Engineer: The surface this minibinder covers is a largely helical patch, with adjoining loops, on an ASCH domain-containing protein from an unclassified Leptolyngbya.

The target sequence is: MKIITLHQPWASLIALGLKGYETRHWSTDYRGELLIHAAKTKATVETMAVFWNALVLAGVDRNQFLAFDSSDKAGRDVHPLHPQHTYGQIIAASNLTGCLKMTDRLIQEQTELERSVGFWEVGRFALRLDDVRPLPSPIPFKSRQGKLLDASGEIIGQLGRTV

The starting binder, 81 residues long, is: MEELKKLIRDPKVRSIFAKLYEDGRVTVVFIYPSTGRGPRQVVVDMTLEELKELIEEFKEDGGKIESIELEEDFIFIRLKR

How do they meet?

Analyst: The binder lays its beta sheet across a target helix bearing V45, A49, W52 and N53, while a binder loop reaches target residues around R115. All the structures and outcomes here are computed, and none is measured.

Engineer: Each mutant is compared with the parent sequence, the best binder so far. What does F74->A do?

Analyst: Computed binding goes down. Binder F74, on strand 5, only grazes target M48, W52 and Q84, yet with alanine the binder cannot be placed reliably. Such light contacts don't explain the loss.

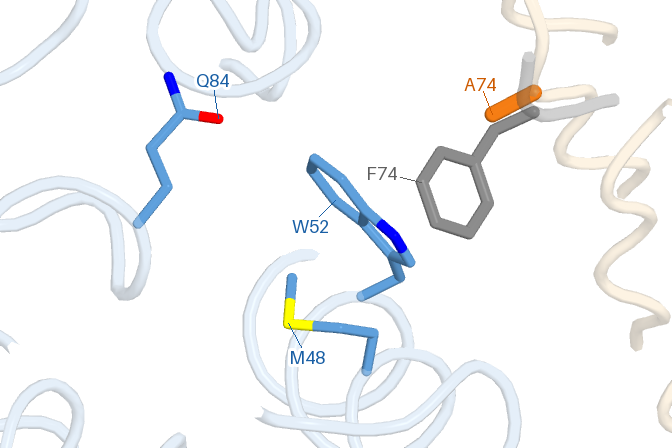
F74->A, with the old side chain in gray, the new in orange, and target M48, W52 and Q84 in blue. Each close-up shows one of several predicted models, with close polar atoms joined by dashes; only those that persist from model to model count as bonds in the text.

Engineer: And E72->D, in a loop?

Analyst: The predicted effect is neutral. Glutamate has no stable partner on the target, and the shorter acid merely brushes target K73. The parent sequence stays.

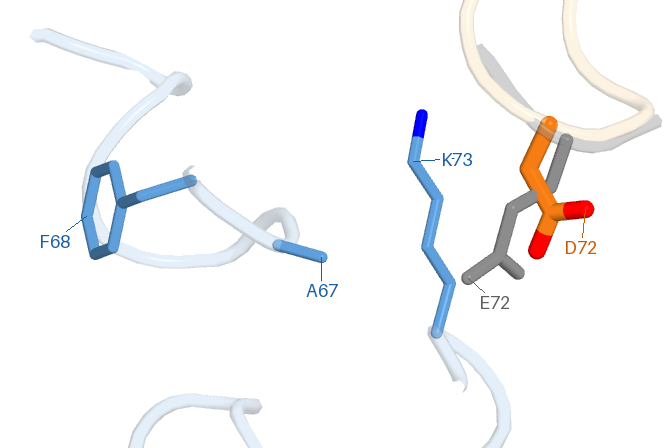
E72->D with target A67, F68 and K73.

Engineer: What about P39->F?

Analyst: It is expected to be a weaker binder. This loop proline rests against target V50, and the mutant has no dependable docking. Phenylalanine may be too bulky, or the loop may need proline's rigidity.

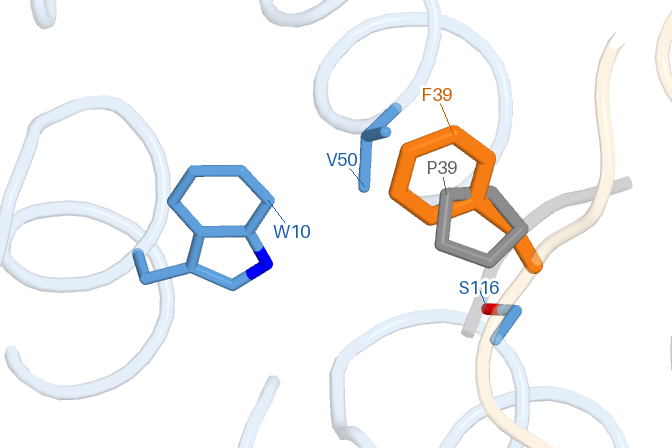
P39->F with target W10, V50 and S116.

Engineer: How does E71->F fare, on strand 4?

Analyst: Computed binding goes up. Glutamate lies against target L66, whereas the ring also reaches target W52, R62 and N63. An aromatic face probably suits this partly hydrophobic patch better than a charge. Binder E72 gains a hydrogen bond to the backbone of target A67, though binder S34 and G36 lose backbone hydrogen bonds. This becomes the parent sequence.

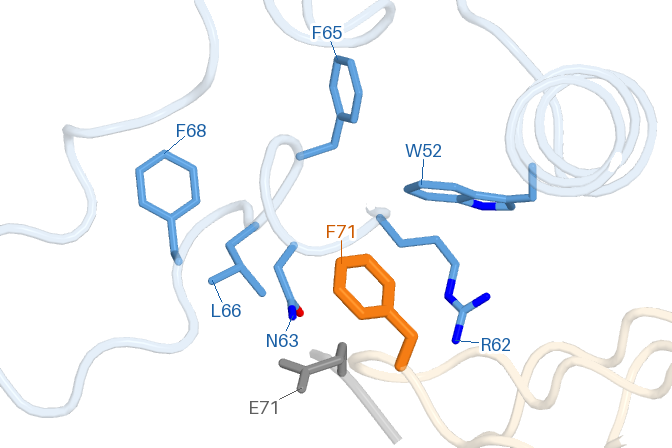
E71->F with target W52, R62, N63 and L66.

Engineer: On the same strand, E69->D?

Analyst: It comes out far behind in the prediction. Either acid forms a salt bridge with target R62. Binder F71, E72 and F74 lose some packing while other contacts form, so the size of the drop has no clear explanation.

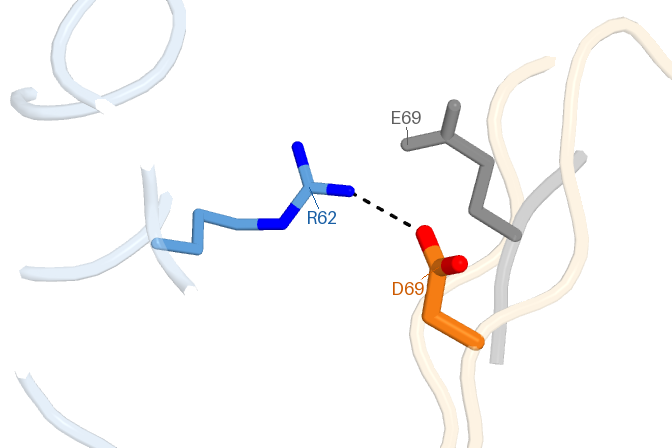
E69->D with target R62.

Engineer: And its neighbor, L70->V?

Analyst: The predicted effect is strongly negative. Binder L70 has no lasting contact with the target, yet the mutant finds no reliable placement. Any cause is presumably indirect.

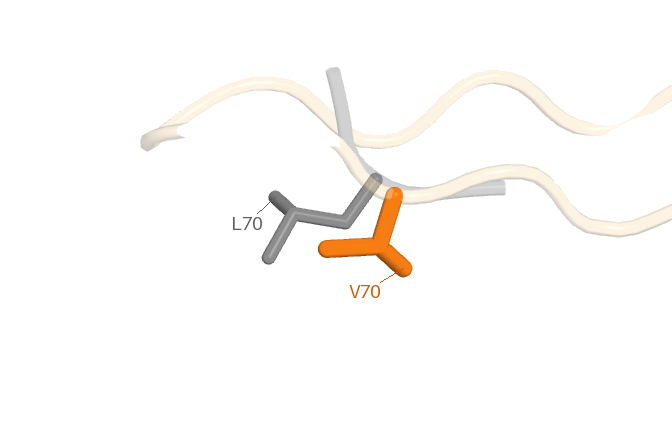
L70->V, with no target residue close enough to draw.

Engineer: What happens with I16->L, on strand 1?

Analyst: Computed binding goes down. Neither side chain engages the target steadily. Binder F71 slips from target N63 and binder E72 from target A67, while the loop around binder S34 regains contacts. A subtle shift of the sheet might be responsible.

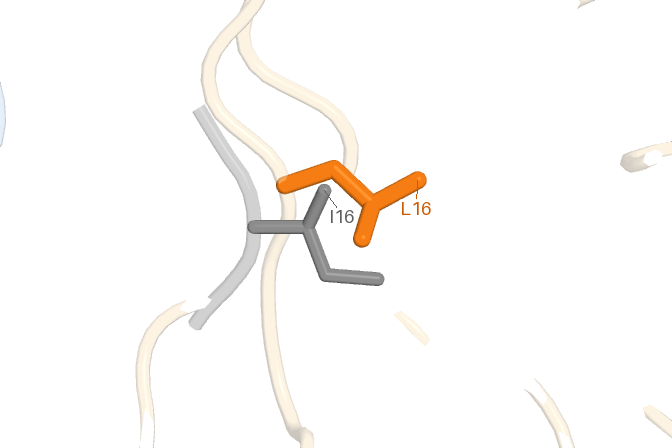
I16->L, with no target residue within drawing range.

Engineer: Take P33->K + Q41->V + S67->A + E69->D together.

Analyst: That mutant comes out ahead in the prediction and becomes the parent sequence. Binder D69 keeps the salt bridge to target R62, packs against it and target W52, and hydrogen-bonds to W52. Binder V41 lies against target E46, as the glutamine does. Binder K33 and A67 lightly touch target E112 and R62, respectively, from previously unengaged positions, while binder R37 loses its salt bridge to target E121. No single mutation can take the credit, but aspartate at 69 appears to depend on its surroundings.

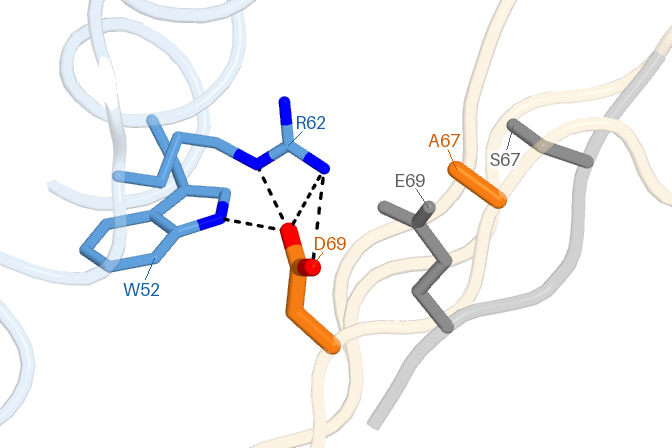
E69->D + S67->A with target W52 and R62.

Engineer: What of Y21->W + I31->L + S34->E + F71->S?

Analyst: The predicted effect is negative, and the binder docks differently. Binder position 21 moves from skimming target V45 to lying against target D61, R62 and F65, and position 31 trades target A49 and N53 for V45. Binder E34 loses serine's hold on target R115 and S116. Binder S71 only grazes target V56, where the ring covers W52, L66 and F68. Losing that ring may matter, but it is not isolated here.

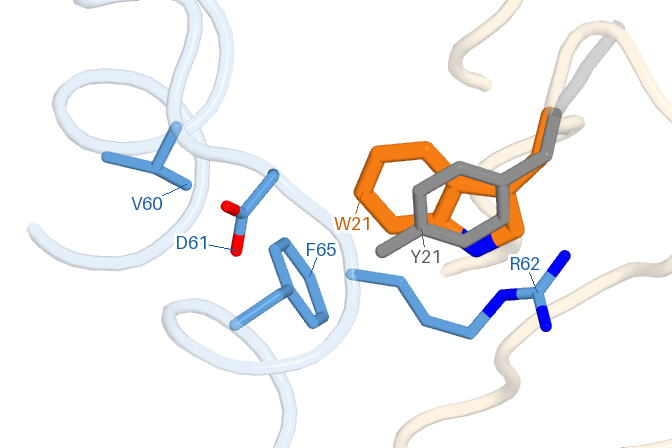
Y21->W with target D61, R62 and F65, the old binder laid onto the new pose.

Engineer: And D69->E in the present parent sequence?

Analyst: Computed binding goes down sharply. Aspartate engages target W52 and R62, while the glutamate mutant has no trustworthy bound structure. The charge is unchanged, so the preferred length seems to have switched with the accompanying mutations.

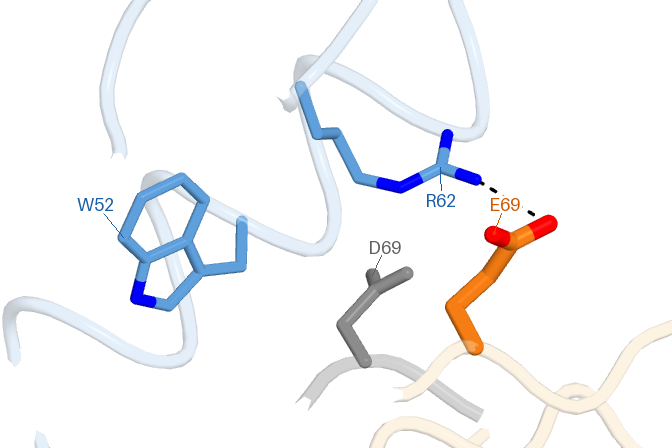
D69->E with target W52 and R62.

Engineer: On strand 5, F74->S + R78->F?

Analyst: This is expected to be a weaker binder. Binder F78 keeps arginine's contact with target V56 and adds L57, but binder S74 gives up the ring's packing against target F68. Binder D69 also loses its hydrogen bond to target W52. The added hydrophobic contact apparently cannot offset the losses.

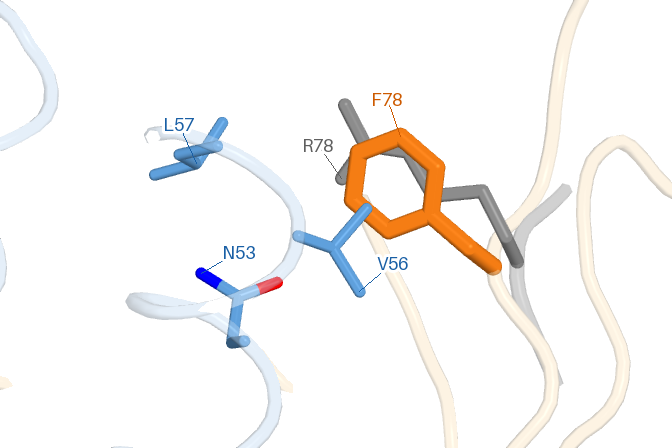
R78->F with target N53, V56 and L57.

Engineer: How about F17->I + F76->W?

Analyst: It falls far behind in the prediction, with no credible docking. In the parent sequence, binder F17 covers target V45, M48, A49 and W52, and binder F76 covers target W52, N53 and V56. Isoleucine may leave a gap, or tryptophan may crowd the helix; the pair cannot tell us which.

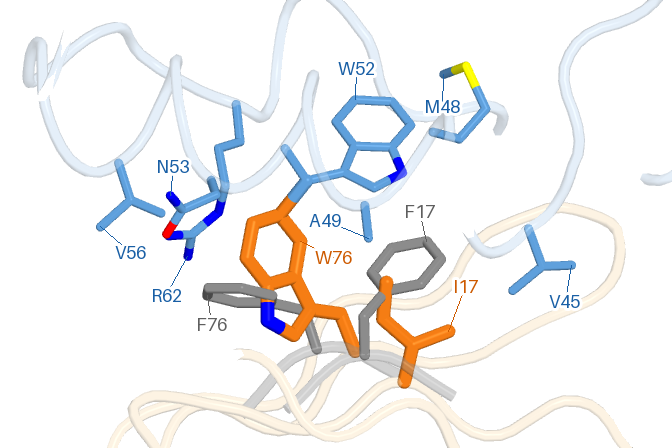
F17->I + F76->W with target V45, M48, A49, W52, N53 and V56.

Engineer: And F76->T alone?

Analyst: Computed binding is about unchanged. The binder shifts, exchanging the ring's packing on the helix for a hydrogen bond from threonine to target R62. A ring therefore seems dispensable here, though the parent sequence keeps F76.

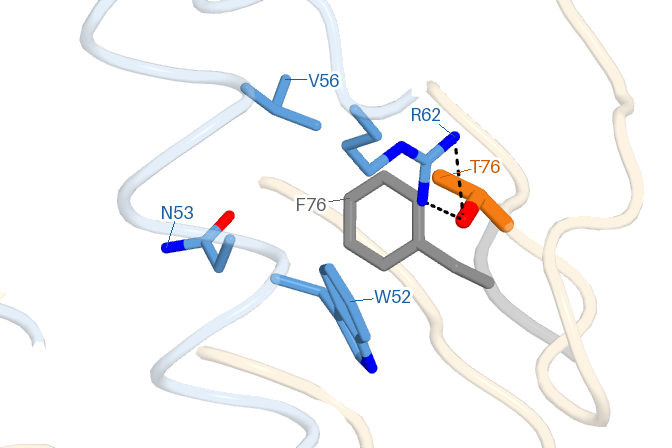
F76->T with target W52, N53, V56 and R62.

Engineer: What does V43->T + L70->V give?

Analyst: It is expected to be a much stronger binder, and becomes the parent sequence. On strand 3, threonine keeps valine's branched shape and its packing against target E46, and adds a hydrogen bond to that acid. Binder F17 and K19 also gain contact with target F68. Binder position 70 still has no steady target partner. The new hydrogen bond is a plausible contributor, but V43->T never appears alone, and the contacts don't explain why V70 is now accommodated.

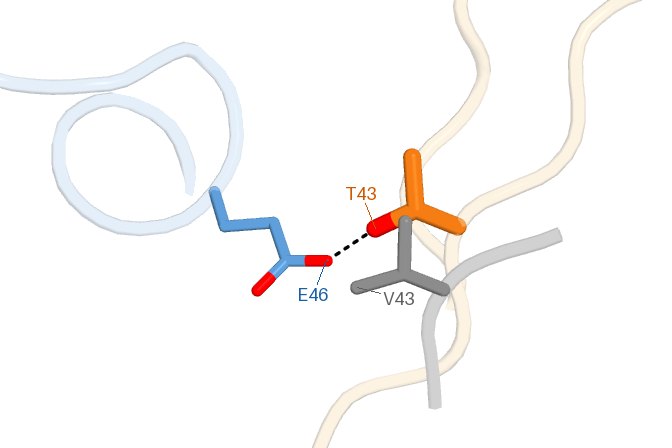
V43->T with target E46.

Engineer: And V29->A + R78->Y?

Analyst: The predicted effect is negative. Binder V29, on strand 2, sits against target V45, E46 and A49, whereas alanine scarcely reaches A49. Binder Y78 settles against target L57, which arginine only brushes, and binder T43 loses its hydrogen bond to target E46. Thinner central packing is a likely cause, although either mutation could contribute.

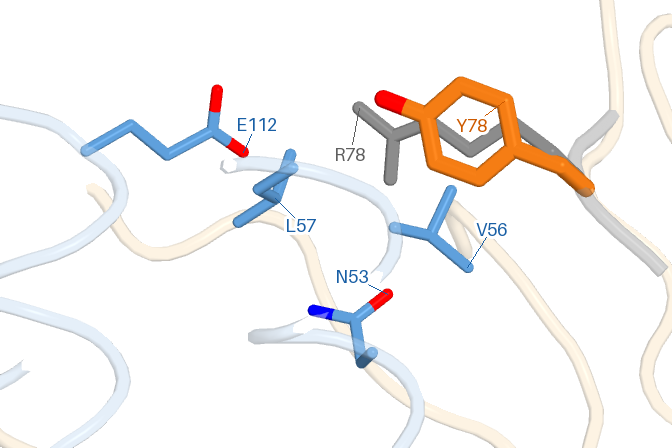
R78->Y with target N53, V56, L57 and E112.

Engineer: Which design is best overall?

Analyst: The one carrying P33->K + Q41->V + V43->T + S67->A + E69->D + L70->V + E71->F. It comes out far ahead of the start in the prediction, with a confidently modelled interface.

Its sequence is: MEELKKLIRDPKVRSIFAKLYEDGRVTVVFIYKSTGRGPRVVTVDMTLEELKELIEEFKEDGGKIEAIDVFEDFIFIRLKR

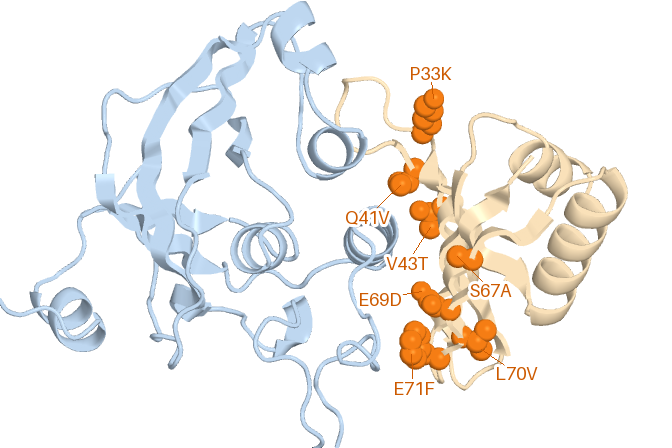
The whole final complex, with the target pale blue, the binder pale orange and side chains that differ from the start as orange spheres.

Engineer: So what does this target want from a binder?

Analyst: The predictions favor a hydrophobic sheet face over target V45, A49 and W52, with binder F17 and V29 at its center, although neither is varied alone. They favor aromatic rings at binder 71 and 74, against target W52 and the loop from L66 to F68, and proline at binder 39, beside target V50. Polar partners complete the best design: threonine at binder 43 for target E46, and aspartate at binder 69 for target W52 and R62. Binder 76 accepts either phenylalanine or threonine.

The predictions argue against shrinking binder F74, putting a bulky ring at 39 or swapping I16 for leucine. Aromatics at binder 78 bring no net gain in the pairs tried. At binder 69 and 70, avoid judging a side chain outside its sequence, since the same mutation can lower computed binding alone and belong to a combination that raises it.